User: What surface does this antibody Fv cover on its target, a Nif11 domain-containing protein from Selenomonadaceae?

Target: MALDRSAVIDEVQKLVDAPSVYEGLKAKAEVFLEAVDTPQEKSAFRTLIDEIKSDVLTIDQLISFTESADGVALFGAQRAGEYNAAAKQAKEQGEDTCICPACQAGKEILANQAAIVS

Starting design: VH: QVQLVQSGAEVKKPGASVKVSCKGSGYTFTDYFIHWVRQAPGQRLEWIGEINPAKGKARYNQKFKGRVTLTVDISASTAYMELSSLRSEDTAVYYCARDRGPDDEDDIWGQGTLVTVSS VL: DVVMTQSPLSLPVTPGEPASISCRSSQSLHSVFRDNQLNWYLQKPGQSPQLLIYGVSKRASGVPDRFSGSGSGTDFTLKISRVEAEDVGVYYCMQSHFGPYTFGQGTKVEIK

This is the structural model for those sequences.
């Protein structure tokens, strides 16, 4: 489903509000939100788009991460296991992008970037 | 003092298996992942895999899938790496290493175990 | 797999002079959950590797402040402000962000 400009801005807000988001990604999302309705809106958005492409994980990367020492340290053993199981189920159903809120918002932003930069 | 002490050097023929042990002391063994890394002569370090001692669950570098098995014996505070179907290119020093924790400033490495595979 | 590329591979140095080692990854070493996971190790002759720098720029316990790390994304640097004789050995960068964890080729630092 195609998102209009307002809906894309809402997805960027979801990205900012997501728990455990890399601070560099969050900062660029915040710069974009501050640039909305200014001459810098499109350039800030392109910068955000580049960061999203760099940071969004594939579903396989999420599966690997939640099984790793780093993933267990970040989420704790129980929650890492829950994410791992959910990721495997989502992959089986055809998802190719990480299922966390930030990555799902990033996926929607990437798919609808023309609403801002066209 | 936190230590990882590995078993001694091994000489094996092609097609055999080797099992290297890594005994941890001075810390709670189940609180930290154990990684296995090897270094062939003159080559870069190569990650083999890691094991979570609390769960006994391992992850492997795909390069070694089917030939390596990582296990632990919690009661002995010891991790094991078994590599099967040995080839001459498996000649290397094999290291175990305890992962650096979230707030720790260092990791801990075993002394290394030389495995020589010769025909 | 993430490929780690170091330069130079051989670095003859004069004691007291600065040294710099570059490490480049084939893909970005940060993601939605984690800041850059790039470590530097020193392997002195005949020894196990020892951690120098973790998380790009944080010094491991007991590592002198003449060692510093910097960089982000795909480009990382280890600097030694003044090389001492005890600093000889092979330096490796390593990424632990994506499995399998991978190391650079190593940079052999030696006194010329």
């Amino acid at each position: 489903m195609a998102l209009d400009r307002s809906a894309v801005i809402d997805e960027v807000q979801k990205l900012v509000d997501a728990p455990s988001v890399y601070e560099g990604l969050k900062a660029k999302a915040e710069v974009f939100l501050e640039a909305v309705d200014t001459p810098q809106e499109k350039s800030a958005f392109r910068t955000l788009i580049d960061e999203i492409k760099s940071d969004v994980l594939t579903i396989d990367q999420l599966i690997s991460f939640t099984e790793s020492a780093d993933g267990v340290a970040l989420f704790g053993a129980q929650r890492a296991g829950e994410y791992n199981a959910a990721a495997k189920q989502a992959k089986e159903q055809g998802e190719d992008t990480c299922i966390c809120p930030a990555c799902q918002a990033g996926k929607e932003i990437l798919a609808n970037q023309a609403a801002i930069v066209s | 003092q936190v230590q990882l002490v590995q078993s001694g050097a091994e000489v094996k023929k092609p097609g055999a298996s080797v099992k290297v042990s890594c005994k941890g002391s001075g810390y709670t063994f189940t609180d930290y992942f154990i990684h296995w890394v090897r270094q062939a002569p003159g080559q870069r370090l190569e990650w083999i895999g890691e094991i979570n001692p609390a769960k006994g669950k391992a992850r492997y570098n795909q390069k070694f899938k089917g030939r390596v098995t990582l296990t632990v014996d919690i009661s002995a505070s010891t991790a094991y790496m078994e590599l099967s179907s040995l080839r001459s290119e498996d000649t290397a020093v094999y290291y175990c290493a305890r992962d650096r924790g979230p707030d720790d400033e260092d990791d801990i490495w075993g002394q290394g175990t030389l495995v020589t595979v010769s025909s | 797999d993430v490929v780690m590329t170091q330069s130079p591979l051989s670095l003859p140095v004069t004691p007291g002079e600065p040294a710099s080692i570059s490490c480049r990854s084939s893909q970005s070493l940060h993601s939605v959950f984690r800041d850059n996971q790039l470590n530097w190790y020193l392997q002195k002759p005949g020894q196990s590797p020892q951690l120098l720098i973790y998380g790009v720029s944080k010094r491991a316990s007991g590592v002198p402040d003449r060692f510093s790390g910097s960089g982000s994304g795909t480009d990382f640097t280890l600097k030694i402000s003044r090389v001492e004789a005890e600093d000889v050995g092979v330096y490796y960068c390593m990424q632990s962000h994506f499995g399998p964890y991978t190391f650079g080729q190593g940079t052999k630092v030696e006194i010329k």

Expert: It covers a mostly helical surface, where a hydrophobic patch (L57, L62, F65, L74, F75) lies near Y22 and the acidic D55, E67 and D70. All structures and outcomes here are computed predictions about the interface, not measurements. Binder residues carry VH or VL, target residues have no prefix, and numbering is sequential along each chain.

User: Rate VL V32I: helps, hurts, or neutral?

Expert: Neutral, as predicted. Valine rests against L57 and C103, and isoleucine also reaches V21, D55 and A102. Both form backbone hydrogen bonds with Y22 and D55, which may matter more than side-chain size. The start remains the running best.

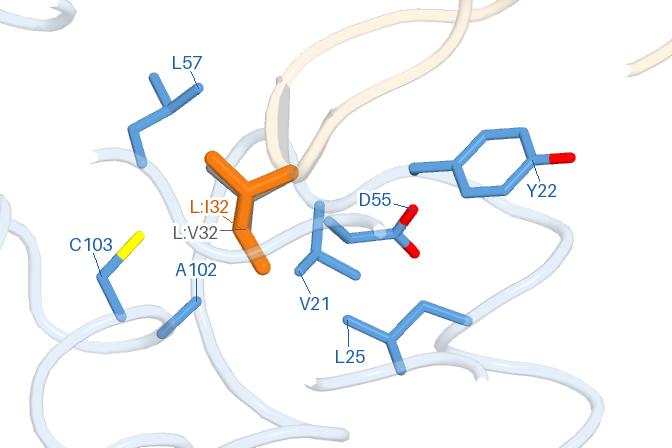
VL V32I, old side chain gray and new orange, with target residues including Y22, D55 and L57 in blue. These views use one predicted model apiece and draw its polar contacts as dashes; the description keeps to bonds found in a majority of the models.

User: Is VH E50Y harmful or helpful to the complex?

Expert: Harmful in the prediction, so it is dropped. Glutamate only grazes E67, S68 and A69, and with tyrosine the binder cannot be placed reliably. The ring may be too bulky there.

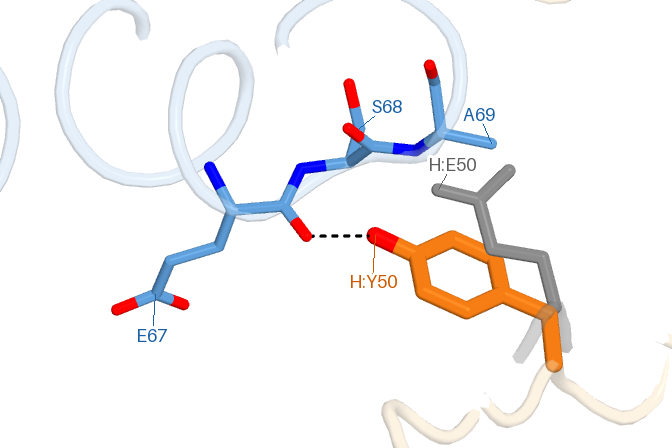
VH E50Y beside target E67, S68 and A69.

User: Does VH A54S + VH D99L + VL V32A compromise recognition?

Expert: No, predicted recognition is about the same, and nothing carries forward. VH 54 makes no lasting contact either way, while leucine removes a negative charge near D70. VL A32 keeps the backbone bonds but trades packing against L57 and C103 for D55. Elsewhere, VL Y101 gains a hydrogen bond to D70 and VL F33 loses C98. Gains and losses may cancel.

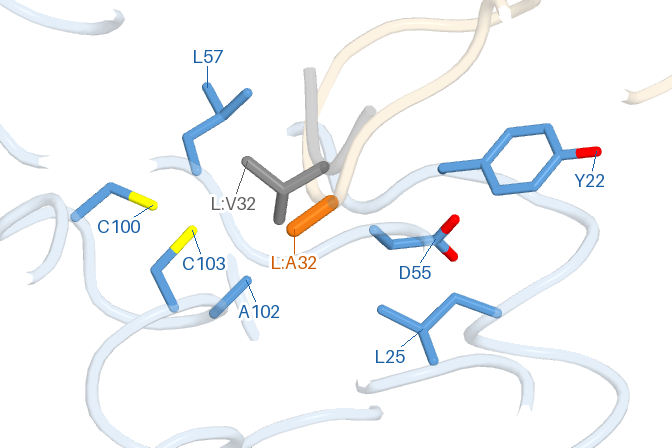
VL V32A with target Y22, D55, L57 and C103.

User: With VL H30Y + VL F33Q + VL R34E, would the complex be more or less stable?

Expert: Less stable, by prediction, so the start stays. Originally, VL H30 hydrogen-bonds to D55, VL F33 fills the hydrophobic patch and VL R34 forms a salt bridge with D70. The variant has no dependable pose. Losing the VL F33 ring or adding an acid near D70 could be costly, but this round isolates neither.

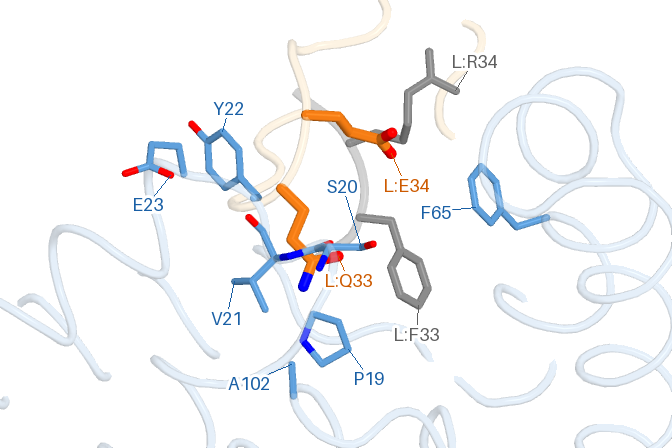
VL F33Q + VL R34E laid onto the earlier pose, with target Y22, E23 and F65.

User: Does VL F98L help, hurt, or neither?

Expert: It is predicted to help, and joins the running best. In CDR-L3, phenylalanine brushes L57 and Q61, and leucine only Q61. VL Y101 gains a hydrogen bond to D70, so the benefit may be indirect.

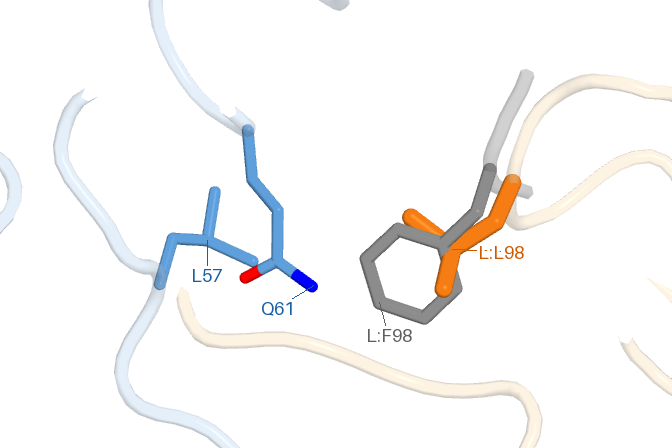
VL F98L near target L57 and Q61.

User: Is VL R34G + VL H97G harmful or helpful?

Expert: Very harmful, as modelled, and it is discarded. VL R34 contacts F65 and pairs with D70, while VL H97 has no consistent partner. The variant cannot be positioned with confidence, leaving the cause unclear.

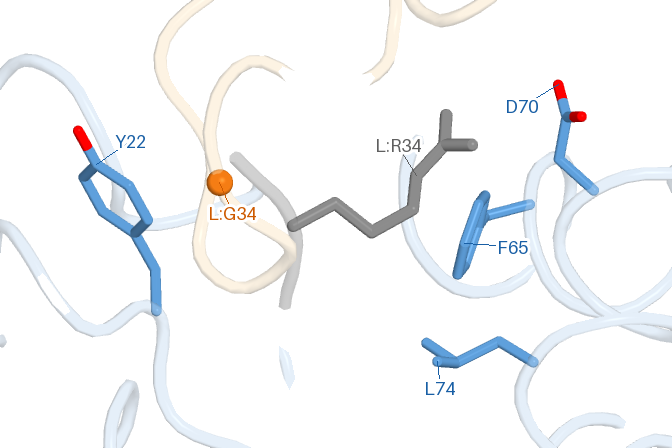
VL R34G laid onto the earlier pose, with target Y22, F65, D70 and L74.

User: Does VL P100R compromise recognition?

Expert: No, predicted recognition improves, and the replacement is kept. Neither residue holds a target contact, but VL S96 gains a hydrogen bond to D70, VL V32 packs against D55, and VH K57 against E67. Removing proline may let CDR-L3 settle differently.

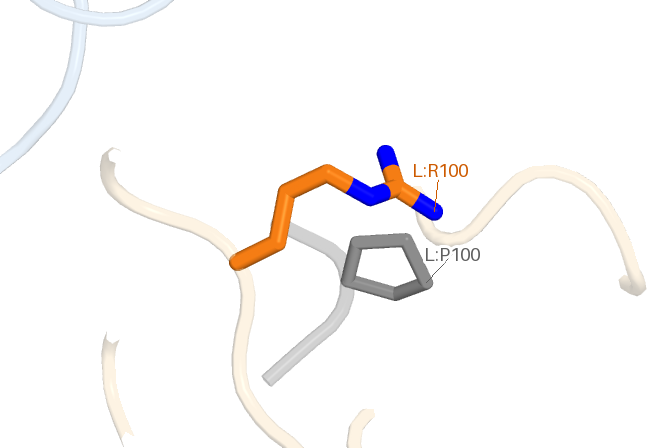
VL P100R, with no target residue close enough to draw.

User: Would VH G101V + VL V32I make the complex more or less stable?

Expert: About equally stable in the model, so neither is kept. VH 101 stays out of steady contact. Isoleucine adds L25 and A102 but loses C100. VH E50 and VH P102 gain packing while VL F33 loses C98, so contacts seem merely redistributed.

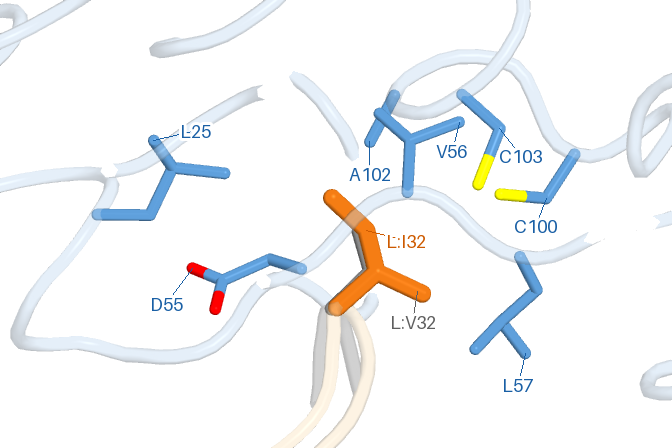
VL V32I among target L25, D55, L57, A102 and C103.

User: Rate VL S31N + VL R34I: helps, hurts, or neutral?

Expert: Predicted neutral, leaving the running best unchanged. Both old residues touch the target only lightly by now, with no salt bridge from VL R34. Asparagine lies against L57, and isoleucine against the nonpolar F65 and L74, without net benefit.

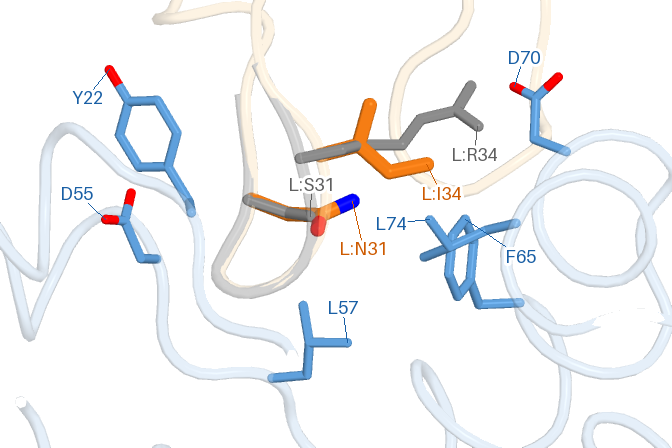
VL S31N + VL R34I with target L57, F65 and L74.

User: Is VL G99R harmful or helpful?

Expert: Severely harmful, by prediction, so glycine stays. It skims F65, S68 and D70, whereas arginine yields no reliable pose. There is probably too little room for a long side chain, despite the acid nearby.

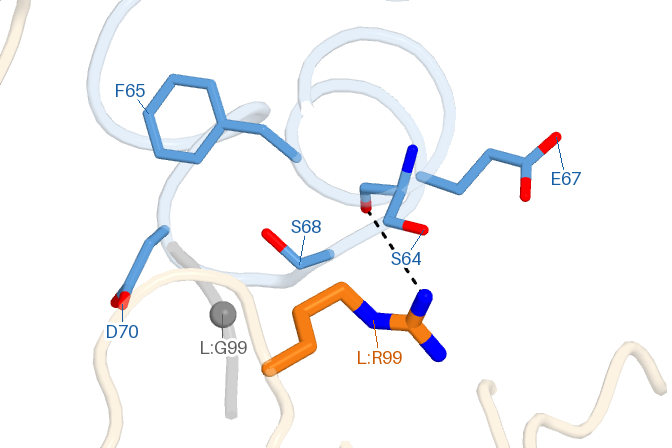
VL G99R beside target F65, S68 and D70.

User: Does VH D99L + VL S31N + VL R34G compromise recognition?

Expert: No, computed recognition improves, and all three carry forward. VH 99 loses its faint contact with A69, VL 31 keeps its light contacts, and VL 34 withdraws from F65, D70 and L74, grazing only Y22. VH P102 gains packing with A73, while VL F33 loses it with C98 and VL D35 with Y22. Removing an acid near D70 may help, but no replacement can be credited alone.

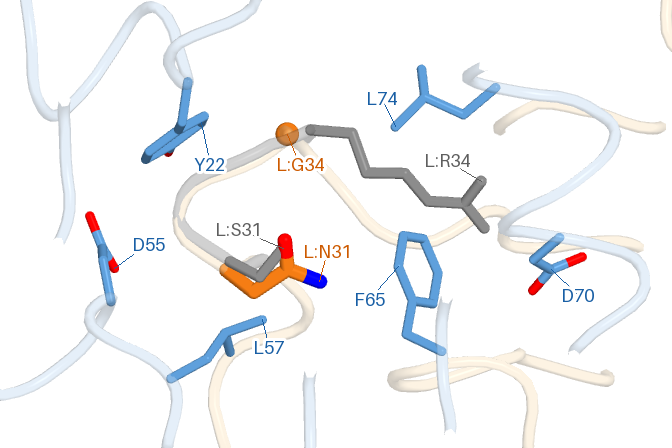
VL S31N + VL R34G with target Y22, L57, F65 and D70.

User: With VH F33Y + VL H97G, would the complex be more or less stable?

Expert: More stable, as predicted, making a new running best. Tyrosine retains the ring's contacts with S68, A69 and V72 and adds a hydrogen bond to the E67 backbone. VL 97, previously unengaged, now bonds to D70 through its backbone, as does VL G99. VL S96 releases D70, and VL L98 leaves Q61. Both glycines from round six are now present, so their effect appears to depend on context.

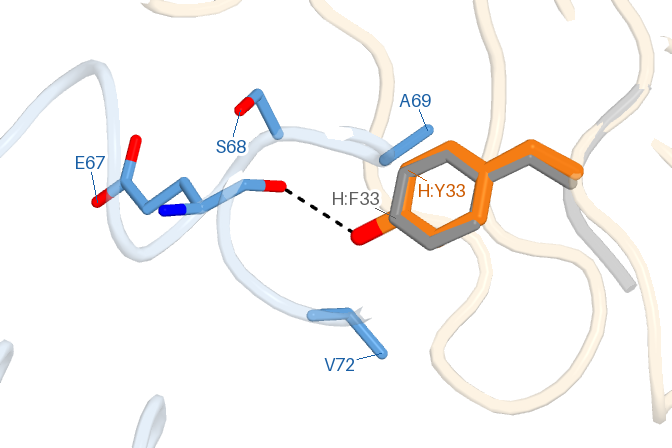
VH F33Y with target E67, S68, A69 and V72.

User: Does VL D35F help, hurt, or neither?

Expert: It hurts greatly in the prediction and is dropped. Aspartate brushes Y22, while phenylalanine finds no steady partner. D70 switches from VL G97 to VL S96, and VH K57 loses its packing against E67. These shifts do not readily explain so large a loss.

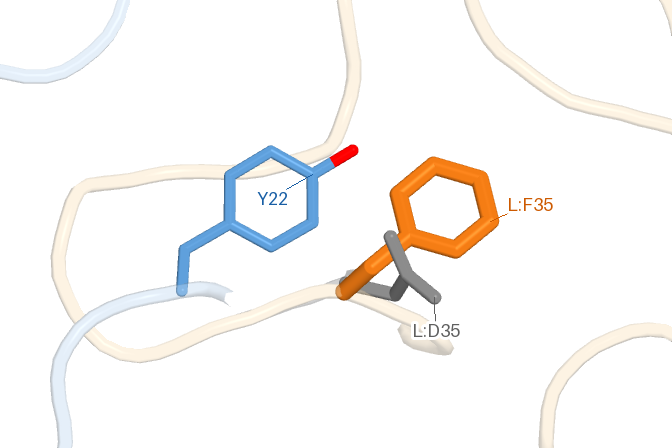
VL D35F near target Y22.

User: Is VL G97A + VL L98D + VL R100T harmful or helpful?

Expert: Very harmful, as computed, so none is kept. VL 98 leaves L57 and F65 and merely grazes S64, VL 100 loses its slight contact with D70, and the backbone bonds from VL 97 and VL 99 to D70 disappear. Aspartate plausibly suits the hydrophobic patch poorly, though the three effects cannot be separated.

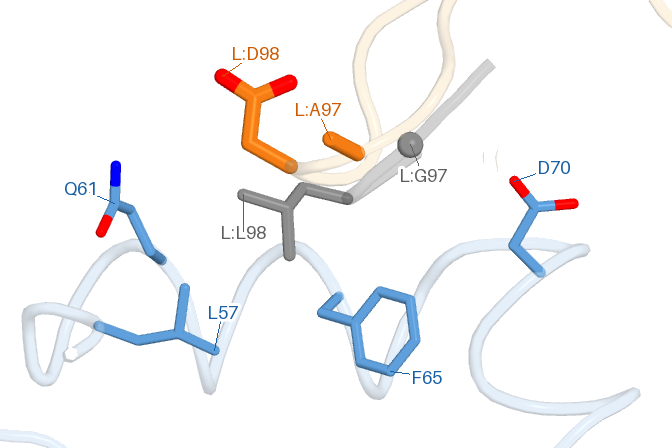
VL G97A + VL L98D with target L57, Q61, F65 and D70.

User: Which design is best overall?

Expert: The one carrying VH F33Y + VH D99L + VL S31N + VL R34G + VL H97G + VL F98L + VL P100R. It is predicted to be far better than the start, with a confidently modelled interface.

Final design: VH: QVQLVQSGAEVKKPGASVKVSCKGSGYTFTDYYIHWVRQAPGQRLEWIGEINPAKGKARYNQKFKGRVTLTVDISASTAYMELSSLRSEDTAVYYCARLRGPDDEDDIWGQGTLVTVSS VL: DVVMTQSPLSLPVTPGEPASISCRSSQSLHNVFGDNQLNWYLQKPGQSPQLLIYGVSKRASGVPDRFSGSGSGTDFTLKISRVEAEDVGVYYCMQSGLGRYTFGQGTKVEIK

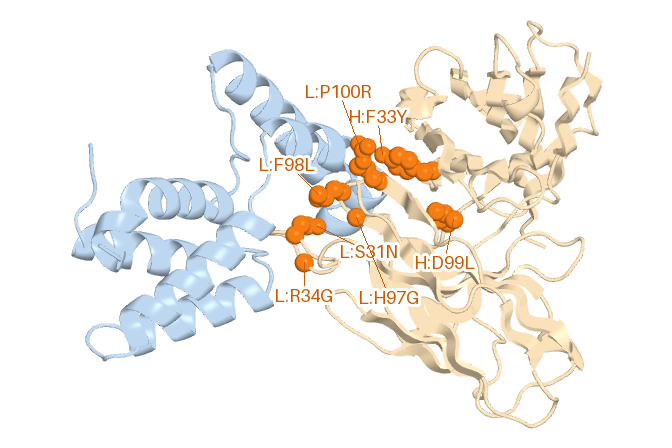
The final complex, target pale blue and binder pale orange, with changed side chains as orange spheres.

User: What does this target want from a binder?

Expert: The predictions favor an aromatic ring at VL 33 and leucine at VL 98 on the hydrophobic patch. Nearby, VL H30 hydrogen-bonds to E51 and D55, and the VL 32 backbone pairs with Y22 and D55, where valine suffices. D70 takes hydrogen bonds from the backbones of VL G97 and VL G99 and from VL Y101, with no salt bridge needed. Tyrosine at VH 33, supported by VH E50, VH K57 and VH R59, covers the stretch from S64 to V72.

The predictions disfavor tyrosine at VH 50, arginine at VL 99 and phenylalanine at VL 35. Polar replacements at VL 33 and VL 98 also look risky, though that evidence comes only from combined changes.